Scientist: The target is a thioredoxin from Frankiaceae, possibly one domain of the full protein: MSSTPSPAGVVTAPAGQVVTVTDRSFADLVLDSQVPVLVDFWAEWCPPCRMMAPVLDRIAADYAGRLVVASLNCDEQPQTARTYGVLAMPTFKIFRGGEPVASVVGARSGAAMRKLLDEHL
The starting binder is a 63-residue minibinder: MSPEMREKLERIIRELLELKRQGGAEEVEAAYDRYIEELKDEISDEDEEFLFEGYMAVMAIPQ

Here is the predicted structure of the unmutated complex.
Amino acid sequence: MSSTPSPAGVVTAPAGQVVTVTDRSFADLVLDSQVPVLVDFWAEWCPPCRMMAPVLDRIAADYAGRLVVASLNCDEQPQTARTYGVLAMPTFKIFRGGEPVASVVGARSGAAMRKLLDEHL
Amino acid sequence: MSPEMREKLERIIRELLELKRQGGAEEVEAAYDRYIEELKDEISDEDEEFLFEGYMAVMAIPQ
């Protein structure tokens, strides 16, 4: 698999994969997104957070083109976590048009996550 | 959930447990994803929730 960057300077994850975001990239990748964004606020010390990886990978693949799935490490990116009032992990927030439109706390099955997403797409 | 489906999902959870003991967390994550893909047209939301809870329990077991 080639990882050669595009000459146009576009830096993206392959389509249908979870995108890592930071305090610096949050506005560009989440707030300015042309499609809704599901943001996973997680921390390394959160075992339920790690268990969500295959669930989120599947969602990213299944919703490619209609949704971006973003991952934000709250220990490394404390400004964004503070800005959106993330107090417990995992927290999932759906952003649309630069605003959070839904927020849920706790690990959830893919079925539960798809129901939530379908209500806001 | 039918008894037949419960038995099938419980068998899958036991396979995830064995895989955790032999291979570890990454292998269990990959297997869970594969089983969900294989079953997506066969299982209800309730069935998927059951399997997810088993997956979480397996992942919580210390290595």
Which part of the target does it sit on?

Colleague: A patch built from two target helices and a loop. One helix offers P48, R50, M51, M52, P54, V55 and R58; the other offers G110, A111, A112 and R114. The loop between them adds A107, R108 and S109. So the surface mixes greasy side chains with four arginines, R50, R58, R108 and R114. The binder covers it with its helices 2 and 3. Structures and outcomes here all come from a structure prediction model; no assay has measured any of them.

Scientist: Take E48Y + Y55F, both on binder helix 3. E48 hydrogen-bonds to the backbone of A111, rests against that residue and forms a salt bridge with R114. Y55 hydrogen-bonds to the backbone of M51 and packs against it. What predicted binding do you expect relative to the starting design?

Colleague: Likely much impaired, so the starting design stays. The model finds no pose it trusts, so there are no new contacts to read. One plausible factor is that tyrosine at 48 has no negative charge to offer R114, but the pair can't be separated.

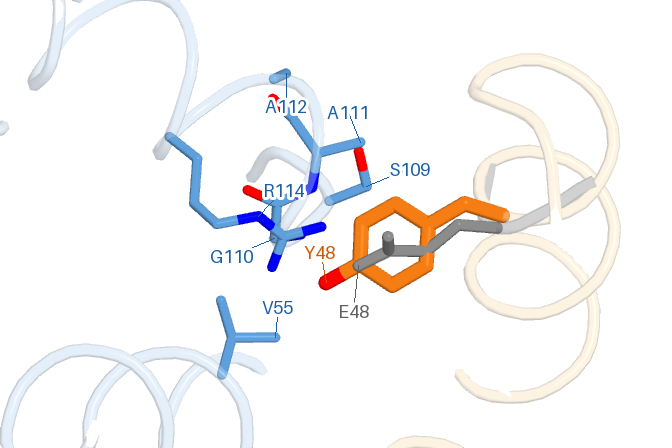
E48Y in orange over the old side chain in gray, laid onto the earlier design's pose, with target residues including A111 and R114 in blue. Dashes in these pictures mark polar contacts in a single prediction; the text follows the consensus of the predictions, so the two can differ.

Scientist: Now E37→D on helix 2. E37 packs on R58 and pairs with its charge. Is this candidate worth synthesizing if I want tighter predicted binding?

Colleague: Yes, likely worth it: predicted binding improves, and D37 is carried forward. D37 keeps both contacts with R58, so the substituted position itself doesn't explain the gain. Elsewhere, the binder's E29 picks up a salt bridge with R50, which may contribute.

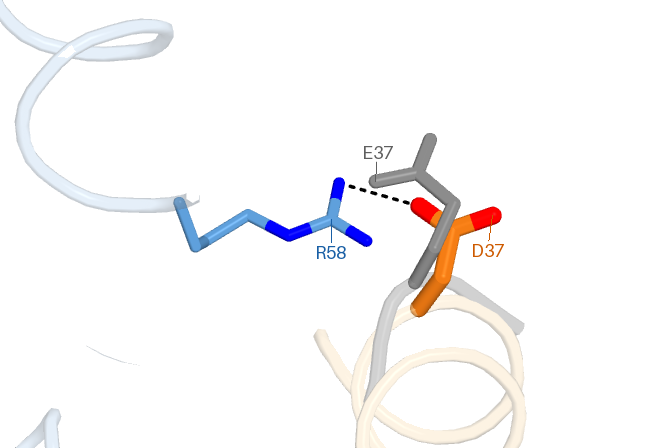
Close-up of E37D beside target residue R58.

Scientist: E26D + E29I, also on helix 2. E26 has no steady target contact; E29 pairs with R50 and packs on P54. Plainly, does this help or harm the predicted binding?

Colleague: It helps, by a large predicted margin, and both substitutions are carried forward. D26 now forms the salt bridge with R50, while I29 packs on R50, M51 and P54. The likely reason is a better division of labor: an acid faces the arginine and a greasy side chain faces the greasy surface. D45 also gains a salt bridge with R114, and E48 a hydrogen bond to the backbone of G110. Which substitution matters more is unknown.

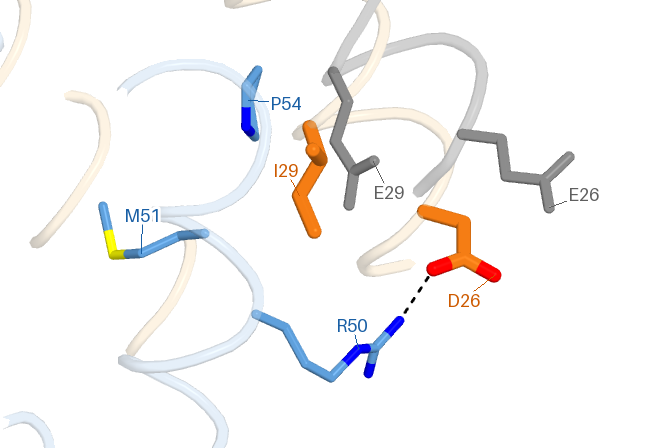
Close-up of E29I and E26D with target residues R50, M51 and P54.

Scientist: E48W + F52H on helix 3. E48 holds the backbones of G110 and A111 and pairs with R114. F52 packs across M51, M52, A107, R108 and S109. Is this candidate predicted to hold the target more strongly?

Colleague: No, predicted binding gets much weaker, and the best design so far is unchanged. Again there is no reliable pose. Tryptophan can't replace the acid's charge, and histidine is smaller and more polar than phenylalanine; either could hurt.

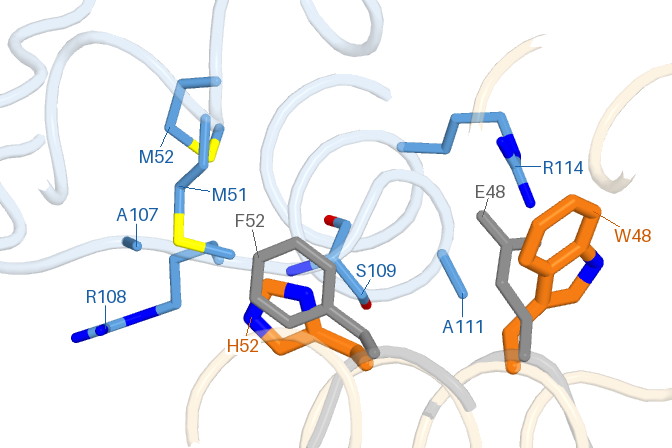
F52H and E48W laid onto the earlier design's pose, near target residues including M52, A107, A111 and R114.

Scientist: Y55→I by itself. Y55 packs on M51 and hydrogen-bonds to its backbone. Would this be a step backward?

Colleague: Yes, a large one by prediction, so Y55 stays. I55 still packs on M51, and M56 gains contact with A107, but the hydrogen bond is gone. With a single substitution, the predicted loss belongs to position 55, and the missing polar contact is the likeliest reason.

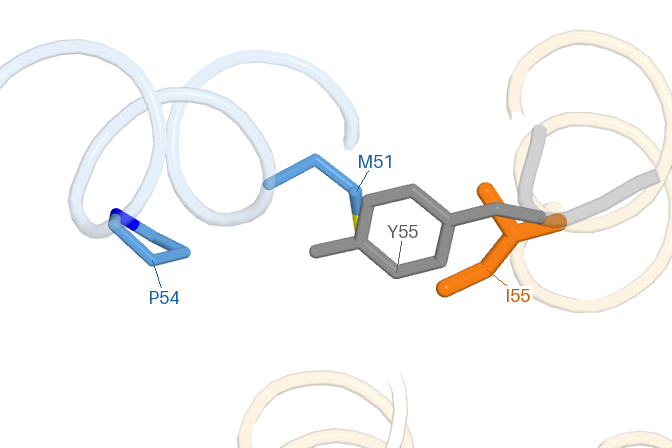
Close-up of Y55I near target residues M51 and P54.

Scientist: I36M + D45E. I36 packs on R58 from helix 2; D45, on helix 3, packs on A111 and pairs with R114. How should this compare with the best design so far?

Colleague: Likely comparable in predicted binding, so neither substitution is kept. M36 only grazes R58, and E45 stays against A111 without the salt bridge. Those losses would suggest a penalty, yet none is predicted; the contacts don't explain why.

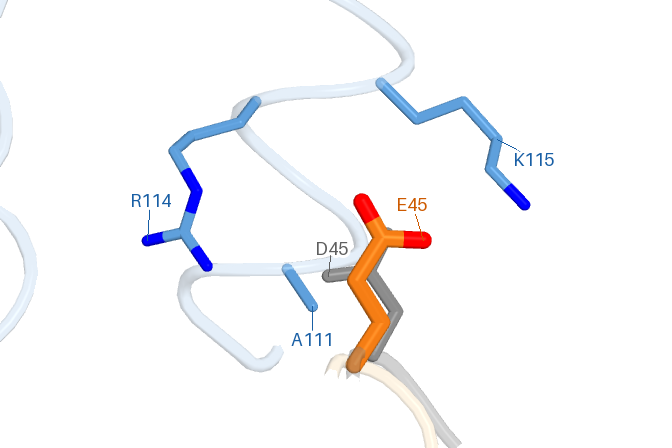
Close-up of D45E with target residues A111, R114 and K115.

Scientist: I36W + Y55F. I36 packs on R58, and Y55 has its M51 packing and backbone hydrogen bond. Worth making, if the goal is a stronger predicted hold?

Colleague: No, predicted binding is weaker, and the best design so far stands. W36 still packs on R58 and F55 still packs on M51. What disappears is the hydrogen bond at 55, as expected when tyrosine loses its hydroxyl. That fits the decline, though W36 could share the blame.

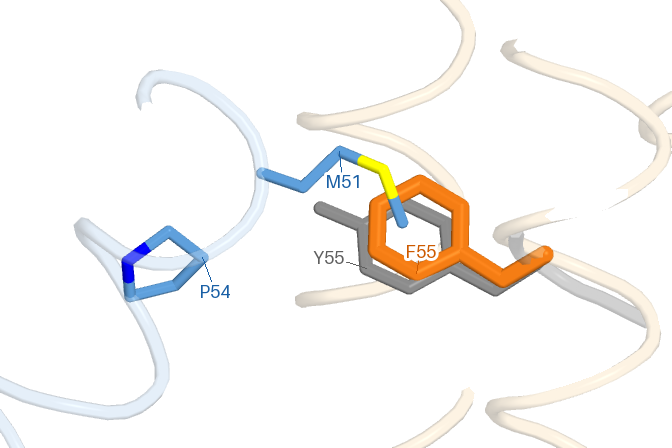
Close-up of Y55F near target residues M51 and P54.

Scientist: Q22R + D37E. Q22, on helix 1, has no steady target contact; D37 pairs with R58. Help or harm?

Colleague: Neither, really; predicted binding is about level, and the best design so far is kept. R22 touches nothing on the target, and E37 keeps the salt bridge. Either acid seems able to answer R58 in this context.

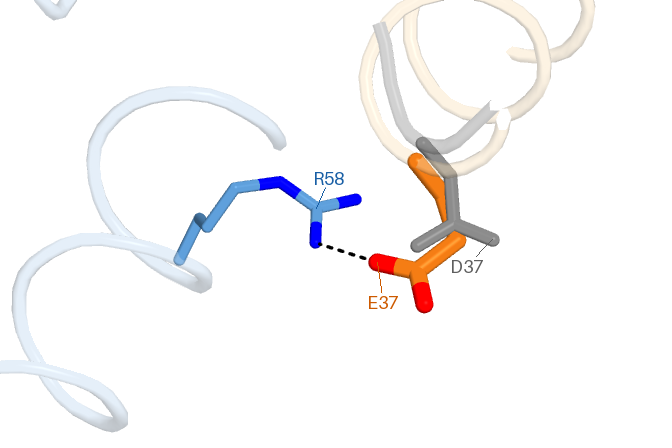
Close-up of D37E beside target residue R58.

Scientist: D45G + E48Q. D45 packs on A111 and pairs with R114. E48 also pairs with R114, packs on G110 and A111, and hydrogen-bonds to both backbones. Does this strengthen the predicted hold?

Colleague: No, the hold is predicted to weaken, and neither substitution is kept. Q48 retains its backbone hydrogen bonds and its packing on A111, but G45 hardly reaches A111. Both salt bridges with R114 are gone, and leaving that arginine without a partner is the probable cost.

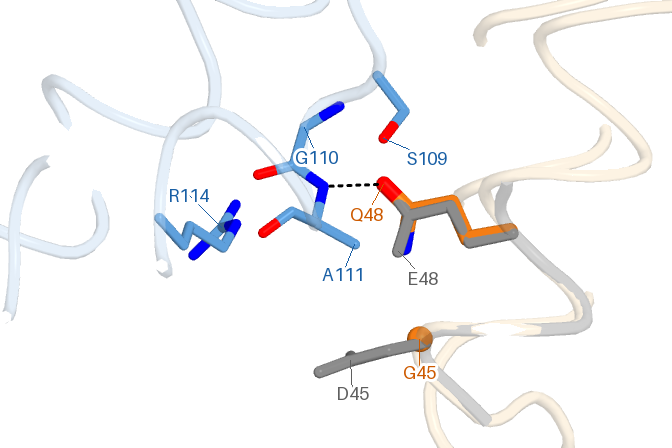
Close-up of E48Q and D45G with target residues S109, G110, A111 and R114.

Scientist: D37N + Y55V. D37 pairs with R58; Y55 packs on M51 and hydrogen-bonds to its backbone. A step backward?

Colleague: Yes, binding is predicted to be far worse, so both old residues remain. N37 makes no steady contact. V55 packs on M51 but lacks the hydrogen bond, and D45 loses its salt bridge with R114. New packing by Y32 on M51 and M56 on A107 evidently doesn't compensate. Lost polar and charged contacts are the likely theme, with no way to split the blame.

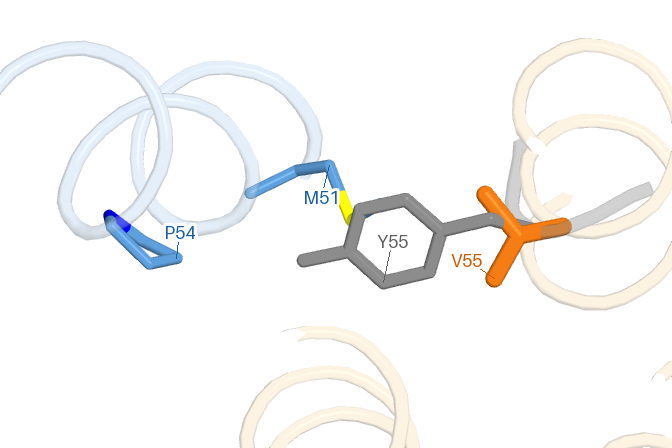
Close-up of Y55V near target residues M51 and P54.

Scientist: D26P + F52Y. D26 pairs with R50, and F52 packs on M51, M52, A107, R108 and S109. What do you expect?

Colleague: Much impaired binding, by prediction; the best design so far holds. P26 has no charge for R50 and scarcely meets it. Y52 gains a hydrogen bond to the backbone of R108 but no longer packs on M52 or A107. D33 also loses its salt bridge with R58. Lost charge pairing probably matters, but the share due to Y52 is unclear.

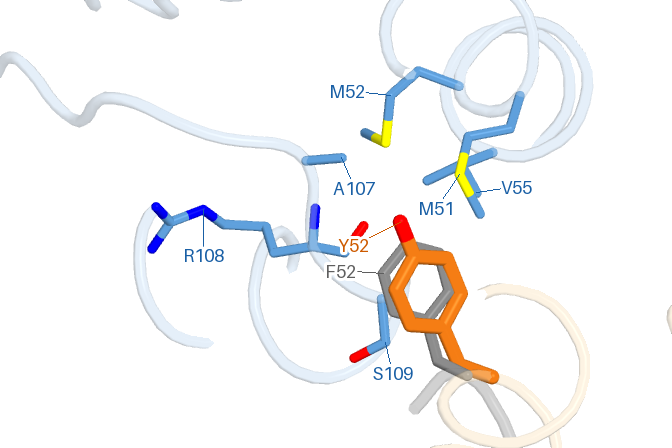
Close-up of F52Y with target residues including M51, M52, A107 and R108.

Scientist: D45S + Y55H. D45 packs on A111 and pairs with R114; Y55 makes its two contacts with M51. Worth synthesizing?

Colleague: Probably not; the model expects weaker binding, and neither substitution is carried forward. S45 makes only slight contact with A111, while H55 packs on M51 without the hydrogen bond. E48 loses its salt bridge too, so R114 again has no acidic partner, a plausible reason for the drop.

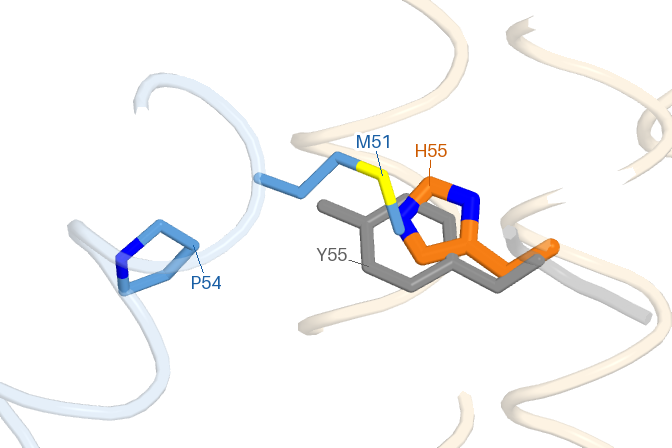
Close-up of Y55H near target residues M51 and P54.

Scientist: Y32F + Y55R. Y32, on helix 2, just brushes V55 of the target; the binder's Y55 has the M51 contacts. Does this help or harm?

Colleague: It harms, and severely, according to the prediction; the best design so far stays. No trustworthy pose emerges. Arginine puts a positive charge where an aromatic ring met a greasy methionine, which may be the problem, though Y32F is not excluded.

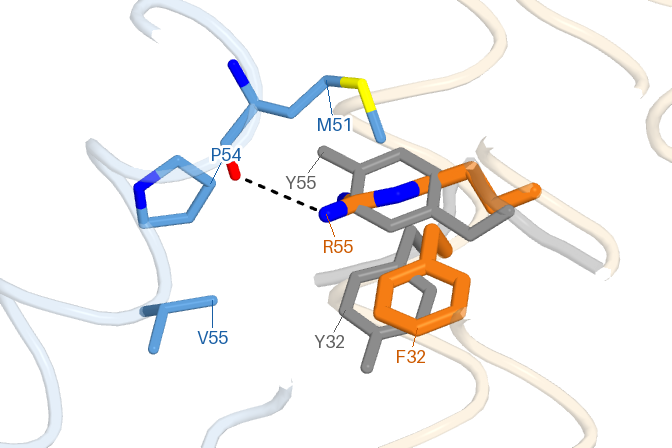
Close-up of Y55R and Y32F with target residues M51, P54 and V55.

Scientist: E48Q + Y55H. E48 pairs with R114 and holds the G110 and A111 backbones; Y55 holds M51. Any stronger, by prediction?

Colleague: No, much weaker by prediction, so both originals remain. Q48 keeps the backbone hydrogen bonds and H55 keeps packing on M51. Missing are the hydrogen bond at 55 and the salt bridges to R114 from both 48 and D45. Glutamine is neutral, which likely explains part of this.

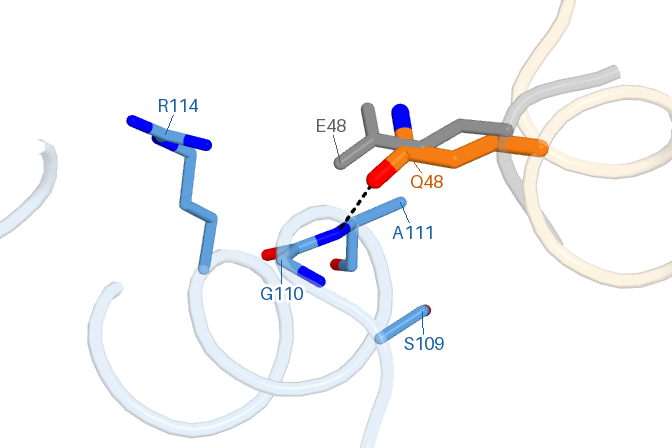
Close-up of E48Q with target residues S109, G110, A111 and R114.

Scientist: S2→T, in the loop at the start of the binder. S2 has no steady target contact. Would that be a step backward?

Colleague: No, more like standing still, so S2 is kept. T2 doesn't touch the target either, which fits a predicted change of about nothing.

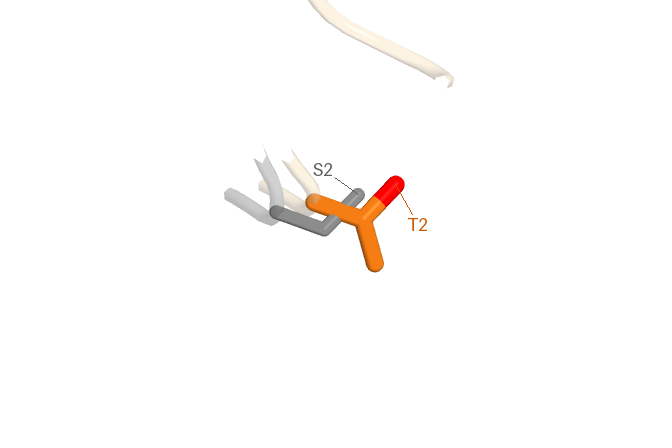
Close-up of S2T, with no target residue near enough to be drawn.

Scientist: D37N + D45Y. D37 pairs with R58; D45 packs on A111 and pairs with R114. How does this candidate compare?

Colleague: Likely comparable in predicted binding, so it doesn't replace the best design so far. N37 hydrogen-bonds to R58 and packs on it, and Y45 spreads over A111, A112 and K115. Against that, E48 loses its salt bridge with R114. The broader packing may offset the lost charge pairs.

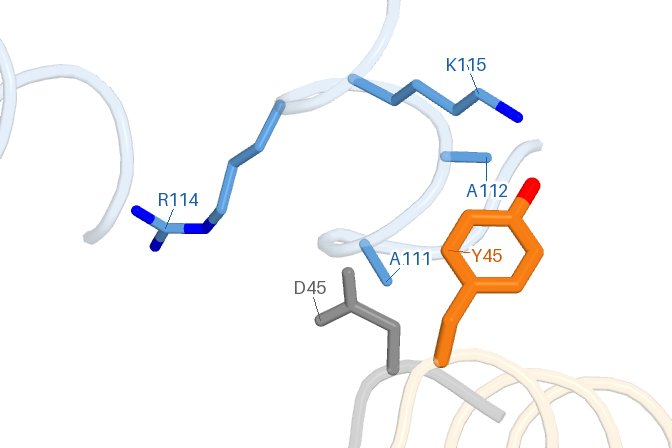
Close-up of D45Y with target residues A111, A112, R114 and K115.

Scientist: I36Y + M56F. I36 packs on R58 from helix 2, and M56 packs on M51 from helix 3. Is it worth making, judging by predicted binding?

Colleague: Yes, likely worth it: binding is predicted to improve, and both substitutions are carried forward. Y36 still packs on R58, and F56 reaches A107 as well as M51. Extra aromatic surface may be the reason, but the two aren't tested apart. One blemish is that K40 now sits near R58, like charge facing like.

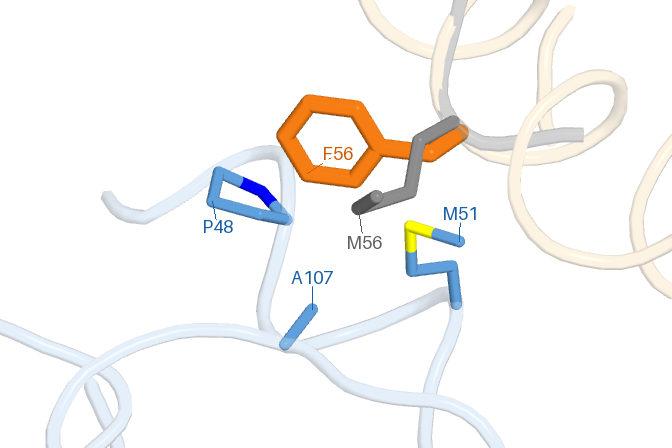
Close-up of M56F with target residues P48, M51 and A107.

Scientist: D26N + E48Q. D26 pairs with R50; E48 pairs with R114 and holds the G110 and A111 backbones. Help or harm?

Colleague: Harm, and a lot of it by prediction; neither is kept. N26 hardly meets R50, and Q48 keeps only the hydrogen bond to the A111 backbone. D45 loses R114 as well. Swapping two acids for neutral amides likely gives up the charge pairing at both ends of the site.

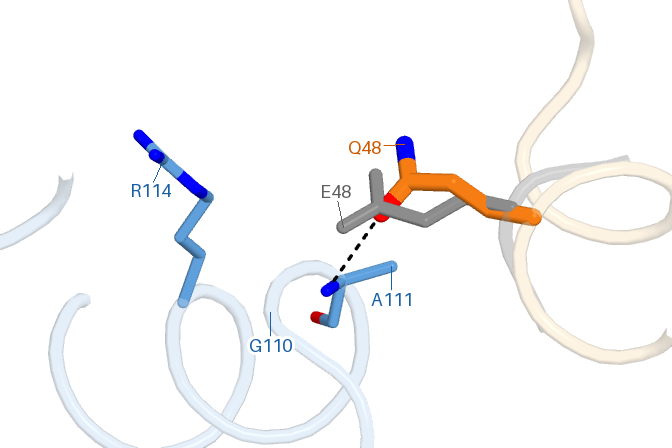
Close-up of E48Q with target residues G110, A111 and R114.

Scientist: So which design ends up best?

Colleague: The one carrying E26D, E29I, I36Y, E37D and M56F, predicted to bind far better than the starting design. Whether it binds in reality is unknown.
Final sequence: MSPEMREKLERIIRELLELKRQGGADEVIAAYDRYYDELKDEISDEDEEFLFEGYFAVMAIPQ

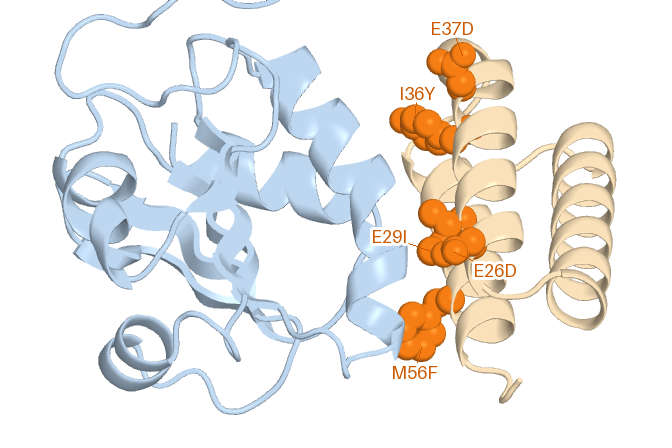
The whole final complex, target in pale blue and binder in pale orange, with side chains that differ from the start as orange spheres.

Scientist: What does this target want from a binder, then?

Colleague: The predictions favor acids facing R50, R58 and R114, and greasy or aromatic side chains over the methionines, P54 and A107.

On binder helix 2, D26 answers R50, and both neutral replacements came with large predicted losses, though always alongside another substitution. I29 suits M51 and P54. D33 and D37 answer R58; at 37, glutamate also serves, while asparagine gives mixed results depending on its partner. Position 36 tolerates several side chains, with tyrosine in the best design.

On helix 3, Y55 is the clearest case. All five replacements came with worse predictions, and isoleucine did so alone. Wherever a pose could be read, the hydrogen bond to the M51 backbone was missing while the packing remained. E48 should probably stay acidic: tyrosine, tryptophan and glutamine all accompanied predicted losses, but were never tested singly. Position 45 is more forgiving, since glutamate and tyrosine held level, while glycine and serine appeared in weaker candidates. F52 looks best left as phenylalanine, and F56 adds aromatic cover over M51 and A107.

What to avoid is neutralizing the acids that face R50 and R114, trading Y55 for something that only packs, and placing positive charge near the arginines. That last point rests mostly on general chemistry, and K40 near R58 is the place to examine.